Engineer: What is the target?

Analyst: A putative bacterial pre-16S rRNA nuclease, possibly just one domain of it. The binder is a nanobody, and its site spans a patch of the target's strands and neighbouring helices.

Engineer: Here is the target sequence: MRALGLDVGARRIGVALGDLEHGIAMPHGVVERAGIAQDVLAVRKLASELDATVVVVGRPLELDGRVGHRARRVQAFADALAEDAGDDLSVEAWDERFSTHAAERTLLAADVSRSRRKRTVDALAAQHILQGWIDAQRRRQQP

And the starting nanobody: EVQLVESGGGVVQPGGSLRLSCVASRIIFGNSVMAWYRQTPGNQRDWLATISSRGNTMYADSVKGRFTVSRDNAKNTVYLQMNSLRPEDTALYYCRDNLLDYWGQGTLVTVSS

Computed backbone of the complex, before any changes:
């Protein structure tokens, strides 16, 4: 079973692709934002092309657990994607506070040097989100 | 600016093999995420394989077990080894830098009986 991981930003959506059977996630690419409706269609097209049946959306929370401005924008996108999803695509939120990758993602984002590296950081952030979710799913399946 | 040049395409019998190469010019290849796609006339490009900067790979089900993606960072090159080729593998094959969204011009593979 393949899944997409999304790091939803203001300008770009980082995309990761993962395989639950093999337990790995890897960066895939970036979608340039063009508006919620167009972005939902772009993500659905990617899911179909990559044969993914789950979309995992990272929920960025403040260190104190409060919902900030970024989290509100992400929630609007996740809601729109979930409303448009058919029976063969599920949308799941992943809380980044409980992932060891959250601290690494924050440091990685702070280390953004130039436009060239921003797209790399976005896709790596998505990969960390999806890997955390995959690891959690596989732990639930173990006796 | 990134330039991607594919090579190694050609005509091959069913059951045969080809190795495609994609050379990337003047980029920091060690941070790249590279992918192979193919396209037949009138259709969208189909994803085949991805290789991360750390060498992790993932494959489309249609090519898993037959195709192998690899990279040589010293040569800024990604390879696609294609074995057990079938007539339906006939297509224009592209490499892509997924993170920068750059595509090569493509190399044609024809599998004919």
């Amino acid at each position: 079973m393949r899944a997409l991981g999304l790091d939803v930003g203001a300008r770009r959506i980082g995309v990761a692709l993962g395989d639950l059977e093999h337990g790995i996630a890897m960066p895939h690419g970036v979608v340039e934002r063009a508006g919620i409706a167009q972005d939902v269609l772009a993500v659905r097209k990617l899911a179909s092309e990559l044969d993914a049946t789950v979309v995992v959306v990272g929920r960025p929370l403040e260190l104190d657990g409060r919902v900030g401005h970024r989290a509100r924008r992400v929630q609007a996108f996740a809601d729109a994607l979930a409303e448009d999803a058919g029976d063969d695509l599920s949308v799941e939120a992943w809380d980044e506070r409980f992932s060891t990758h959250a601290a690494e993602r924050t440091l990685l984002a702070a280390d953004v040097s130039r436009s060239r590296r921003k797209r790399t950081v976005d896709a790596l952030a998505a990969q960390h989100i999806l890997q955390g979710w995959i690891d959690a799913q596989r732990r639930r399946q173990q006796p | 600016e990134v330039q991607l040049v594919e090579s190694g395409g050609g005509v091959v019998q069913p059951g045969g093999s080809l190795r495609l190469s994609c050379v990337a010019s003047r980029i920091i290849f060690g941070n790249s995420v590279m992918a192979w796609y193919r396209q037949t006339p009138g259709n969208q490009r189909d994803w085949l394989a991805t290789i991360s900067s750390r060498g992790n790979t993932m494959y489309a089900d249609s090519v898993k077990g037959r195709f192998t993606v690899s990279r040589d960072n010293a040569k800024n090159t990604v390879y696609l080894q294609m074995n057990s080729l079938r007539p339906e593998d006939t297509a224009l094959y592209y490499c892509r830098d997924n993170l920068l969204d750059y595509w090569g011009q493509g190399t044609l593979v024809t599998v004919s009986s």

How do they meet?

Analyst: With each chain numbered sequentially, not by an antibody scheme, the binder's CDR2 and nearby framework cover target Leu17 through Asp19 and Met26. CDR1 touches Pro27, while CDR3 reaches His28 and the helical residues Arg116, Arg119 and Thr120. Plausible as they are, all these structures and binding effects are predictions, not measurements.

Engineer: Call the best design so far the parent. What does the swap Leu100Val do to it?

Analyst: Predicted binding is reduced. The binder's Leu100, in CDR3, rests against target Arg116, and with valine there is no reliable placement of the binder. The shorter, branched side chain may fail to reach the arginine's aliphatic stem.

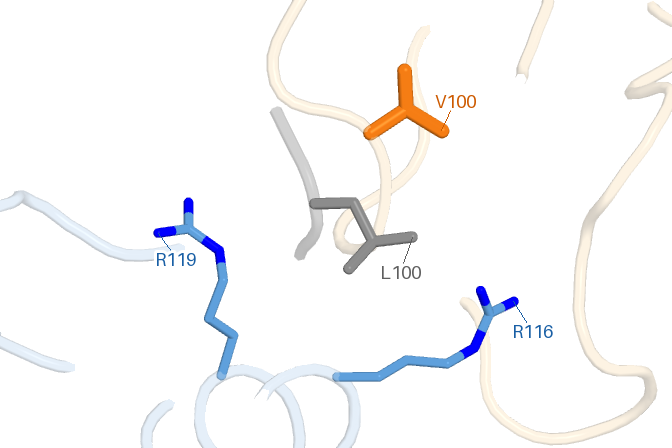
Leu100Val on the parent's pose near target Arg116 and Arg119, with the old side chain gray, the new one orange and target residues blue. Here and below, any dashes link polar atoms that lie close in one sampled model; the text goes by what most predictions agree on, which may be fewer bonds.

Engineer: And Phe29Asp, in CDR1?

Analyst: Predicted binding is greatly improved, and this variant becomes the parent. Phe29 has no consistent partner, and Asp29 only grazes target Val112. Elsewhere, binder Val33 gains contact with target His28 and Leu99 with Gly29, while Asn98 stops packing against His28. Removing an unused hydrophobic ring may help the loop settle, but the contacts hardly explain so large a gain.

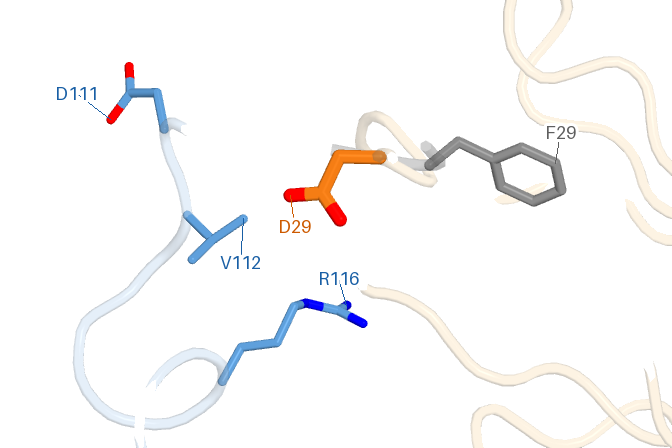
Phe29Asp with target Asp111, Val112 and Arg116.

Engineer: What about Arg54Gly+Asp101Ser?

Analyst: That pair is computed to be strongly unfavorable. In the parent, CDR2's Arg54 just brushes target Thr106, and CDR3's Asp101 has no steady contact. The variant has no dependable pose. Loop shape or charge could matter, but the two swaps cannot be judged separately.

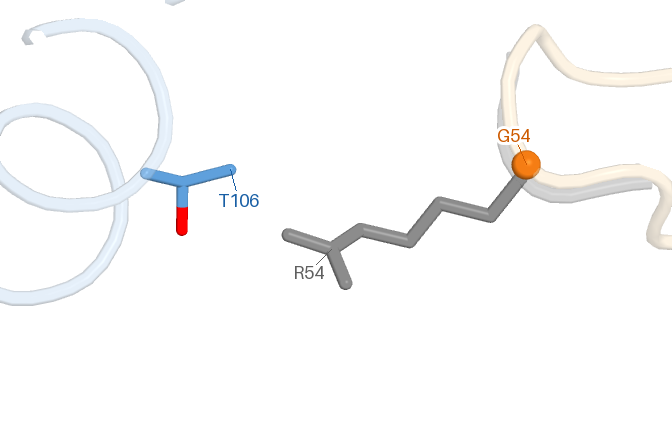
Arg54Gly on the parent's pose, beside target Thr106.

Engineer: Suppose the only swap is Asp101Glu.

Analyst: Predicted binding is sharply reduced. The longer glutamate forms a salt bridge with target Arg119, but the pose shifts. Binder Asp97 loses its bridge to Arg116, and Val33 leaves His28. Even the easing of a like-charge approach between binder Asp61 and target Asp51 does not compensate. The new ion pair seems to cost more than it returns.

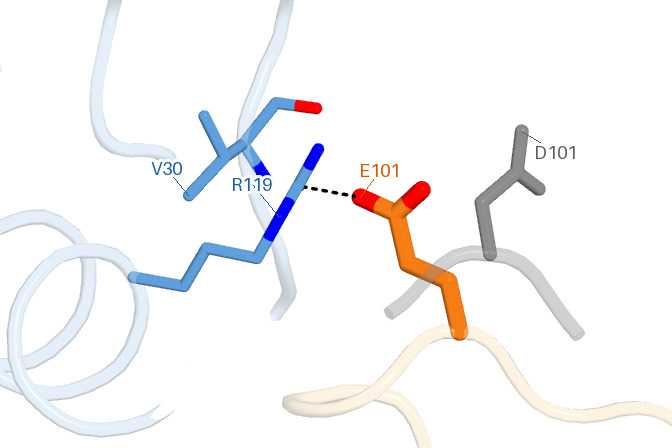
Asp101Glu with target Val30 and Arg119.

Engineer: How does Val33Thr fare?

Analyst: It is computed to be unfavorable. Val33, in CDR1, lies against target Pro27 and His28. Threonine keeps the Pro27 contact and adds a hydrogen bond to its backbone, but gives up His28. Binder Asn98 regains its packing on His28, while the Asp97 bridge to Arg116 disappears. Perhaps a hydroxyl suits this spot less well than a nonpolar group.

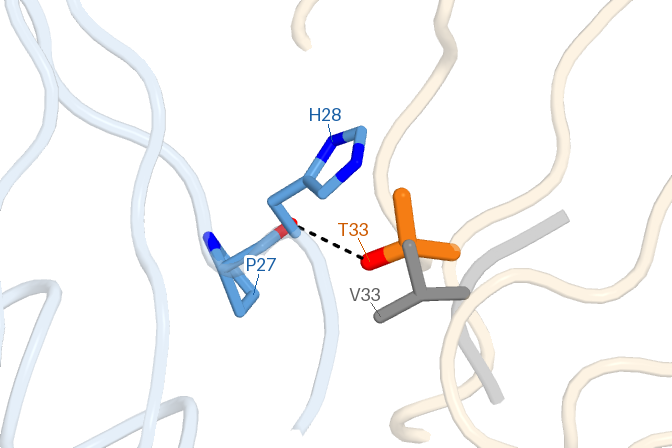
Val33Thr with target Pro27 and His28.

Engineer: What happens with Ser52Asn, in CDR2?

Analyst: Predicted binding is improved, so this is the new parent. Where serine touches target Pro27, asparagine lies against Met26, and the binder shifts. Its Arg96 now hydrogen bonds to the His28 backbone, Asn98 moves its hydrogen bond from there to the Pro27 backbone, and Leu99 gains contact with Pro27. The gain plausibly comes from this new seating along the strand. Val33 loses His28 and Asp97 loses Arg116 here too, so those losses alone cannot explain the earlier setbacks.

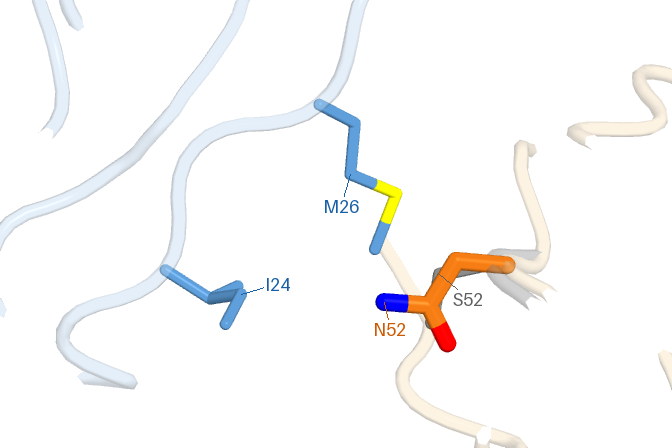
Ser52Asn near target Ile24 and Met26, with the old binder overlaid on the new pose.

Engineer: And Thr57Ile+Met58Ile, in the same loop?

Analyst: Together they are computed to be favorable, and both carry forward. Position 57 only skims target Met26 with either side chain. Met58 covers target Leu17, Gly18 and Met26, and Ile58 keeps those while adding Asp19 and Ile24. Broader packing across the strands is the likely reason, though neither swap is isolated.

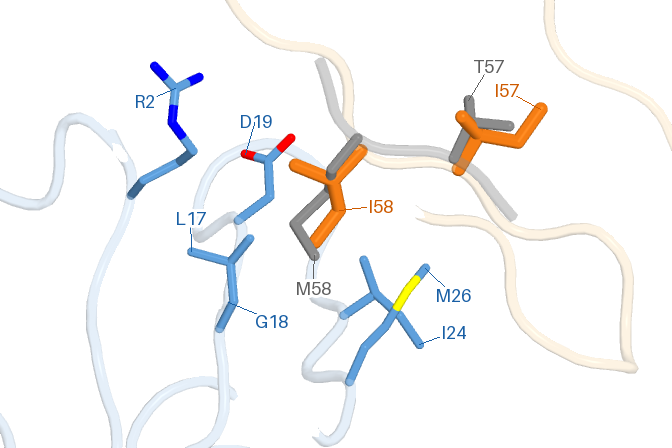
Thr57Ile+Met58Ile with target Arg2, Leu17, Gly18, Asp19, Ile24 and Met26.

Engineer: What does Leu99His do?

Analyst: Predicted binding is heavily reduced. The binder's Leu99 nestles among target Pro27, Thr120 and Leu124, with a backbone hydrogen bond to Thr120. With histidine, no convincing pose emerges. A flat, polar ring is probably a poor match for this largely nonpolar niche between strand and helix.

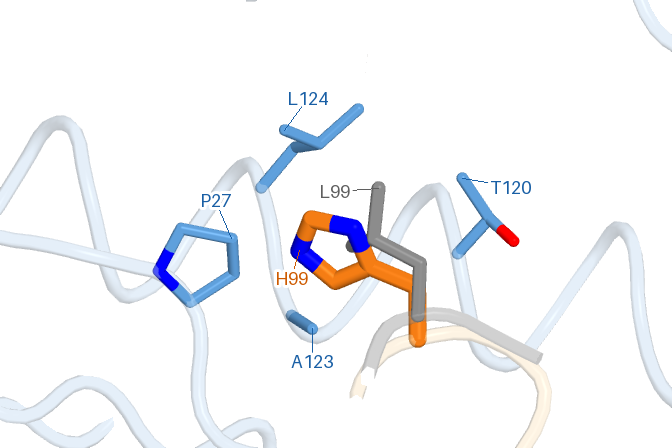
Leu99His on the parent's pose, with target Pro27, Thr120, Ala123 and Leu124.

Engineer: Back at position 33, what about Val33Ala?

Analyst: Predicted binding is essentially unchanged, and the parent keeps valine. Alanine touches target Met26 and Pro27 just as valine now does, and binder Asn31 picks up Leu124. Bulk seems dispensable here. Polarity may be threonine's problem, although that swap was made on an earlier parent.

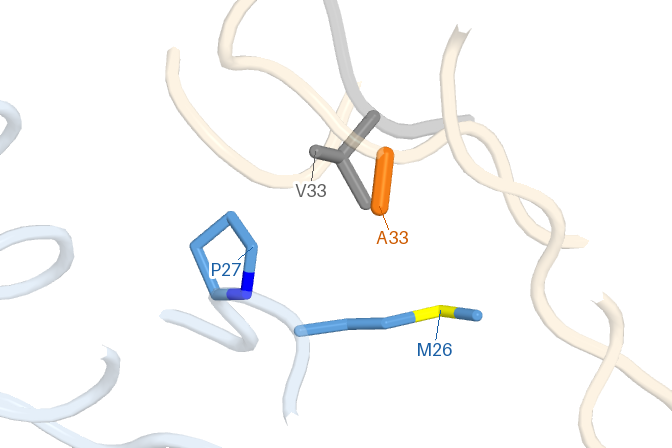
Val33Ala with target Met26 and Pro27.

Engineer: How about Thr50Phe+Leu99Met?

Analyst: The combination is computed to be unfavorable. In CDR2, Thr50 contacts only target Met26, while phenylalanine also reaches Leu17 and His28, but binder Ile58 loses Gly18. Met99 keeps leucine's three packing partners without the backbone hydrogen bond to Thr120. Crowding by the ring or a looser fit at 99 could be responsible.

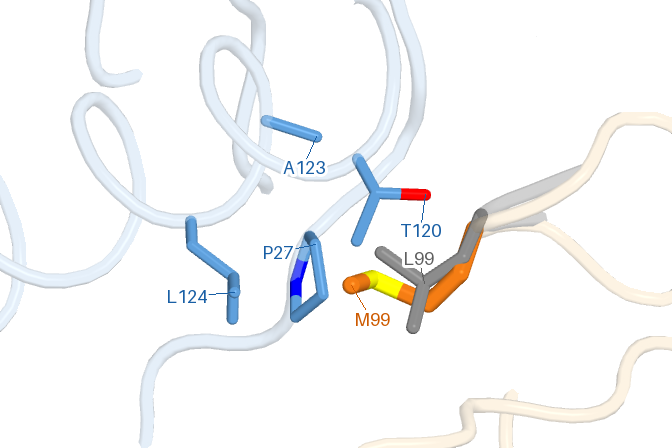
Leu99Met with target Pro27, Thr120, Ala123 and Leu124.

Engineer: And Ile51Pro?

Analyst: Predicted binding is much reduced. Either residue makes only glancing contact with target Met26, though the variant also loses the contact between binder Val33 and Met26. Proline lacks a backbone NH and restricts the chain, so it may distort the start of CDR2, which supports several contacting residues.

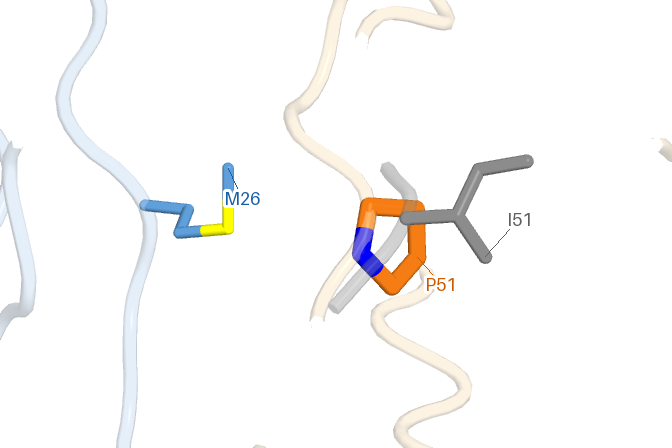
Ile51Pro beside target Met26.

Engineer: What comes of Asn98Phe+Tyr102Phe, both in CDR3?

Analyst: They are computed to be highly unfavorable. In the parent, Asn98 hydrogen bonds to the target's Pro27 backbone and leans on His28, while Tyr102 lies against Arg116. The variant cannot be placed with confidence. Replacing a small amide with a large ring is the more drastic change, but the missing tyrosine hydroxyl could also contribute.

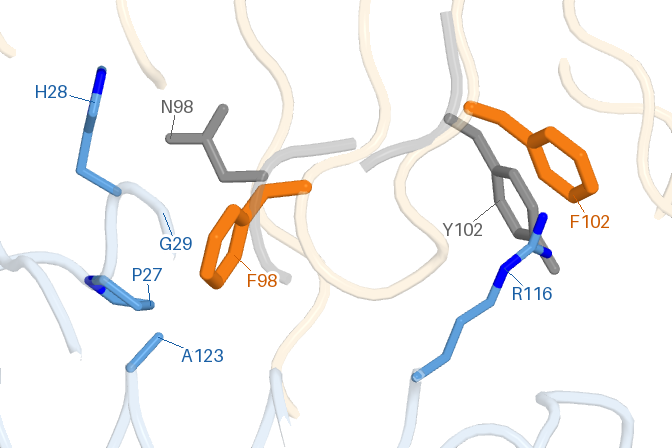
Asn98Phe+Tyr102Phe with target Pro27, His28, Gly29, Arg116 and Ala123.

Engineer: What about Ile28Glu, in CDR1?

Analyst: It leaves predicted binding about the same, so the parent stands. Neither side chain has a lasting contact with the target, which probably explains why a charge is tolerated.

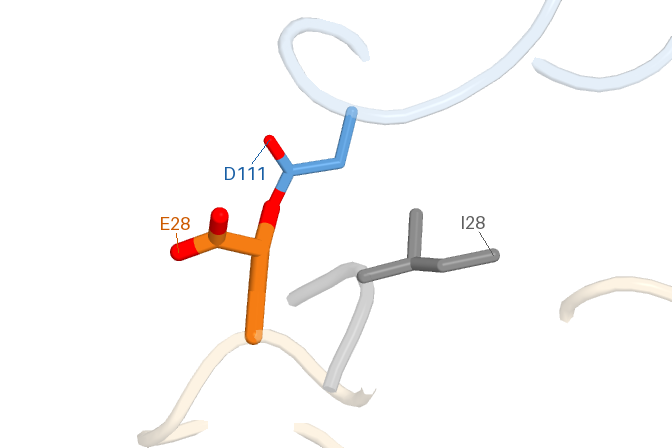
Ile28Glu near target Asp111, with the old binder overlaid on the new pose.

Engineer: And Arg26Gly+Arg96Met?

Analyst: With those swaps, predicted binding is reduced. The binder's Arg26, in CDR1, forms a salt bridge with target Asp111, and CDR3's Arg96 hydrogen bonds to the His28 backbone. Neither replacement holds a contact. Losing these polar links likely explains the drop, though their shares are unknown.

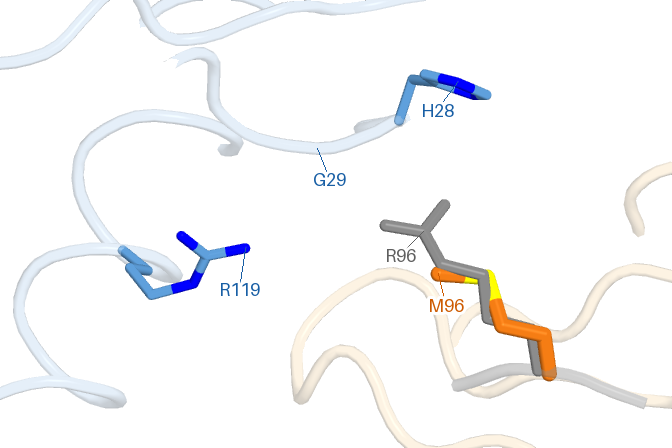
Arg96Met with target His28, Gly29 and Arg119.

Engineer: What does Ile58Val do?

Analyst: It is computed to be unfavorable. Binder Ile58 spans target Leu17, Gly18, Asp19, Ile24 and Met26, whereas valine, one carbon smaller, retains only Asp19. This position appears to need enough reach to cover the patch.

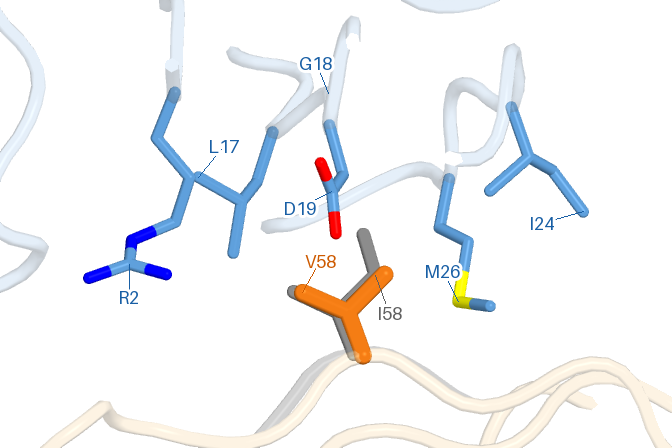
Ile58Val with target Arg2, Leu17, Gly18, Asp19, Ile24 and Met26.

Engineer: Which design comes out best overall?

Analyst: The one carrying Phe29Asp+Ser52Asn+Thr57Ile+Met58Ile. Its predicted binding is greatly improved over the start, and its interface is modelled with confidence.

Its sequence is: EVQLVESGGGVVQPGGSLRLSCVASRIIDGNSVMAWYRQTPGNQRDWLATINSRGNIIYADSVKGRFTVSRDNAKNTVYLQMNSLRPEDTALYYCRDNLLDYWGQGTLVTVSS

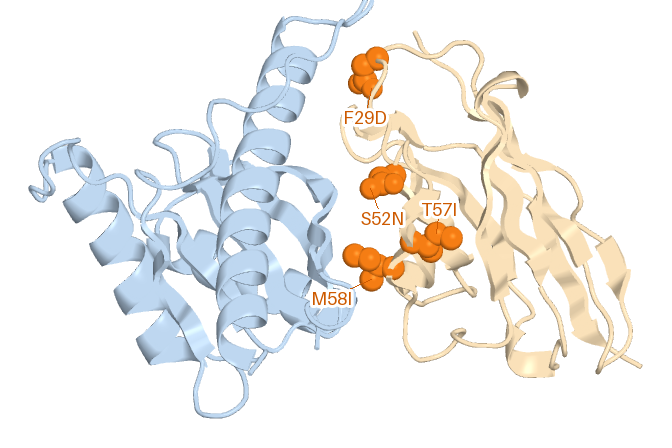
The final complex, with the target pale blue, the binder pale orange and side chains that differ from the start as orange spheres.

Engineer: So what does this target want from a binder?

Analyst: The predictions favor nonpolar cover for its strands. Binder Ile58 spreads over the patch around target Leu17, Ile24 and Met26, flanked by Trp47, Thr50 and Asn52, with a small nonpolar residue at 33 against Pro27. They also favor aliphatic Leu99 between target Pro27 and Leu124, leucine over valine at 100, and aspartate over phenylalanine at 29.

Polar contacts complete the modelled interface. Binder Arg96 and Asn98 hydrogen bond to the target backbone at His28 and Pro27, while binder Arg26, Asp61 and Asp101 pair with target Asp111, Arg2 and Arg119, respectively.

The predictions argue against shortening 58, proline at 51, histidine at 99, threonine at 33, glutamate at 101, and removing the arginines at 26 and 96 together. An added contact is no guarantee of better predicted binding, especially when existing ones are lost with it.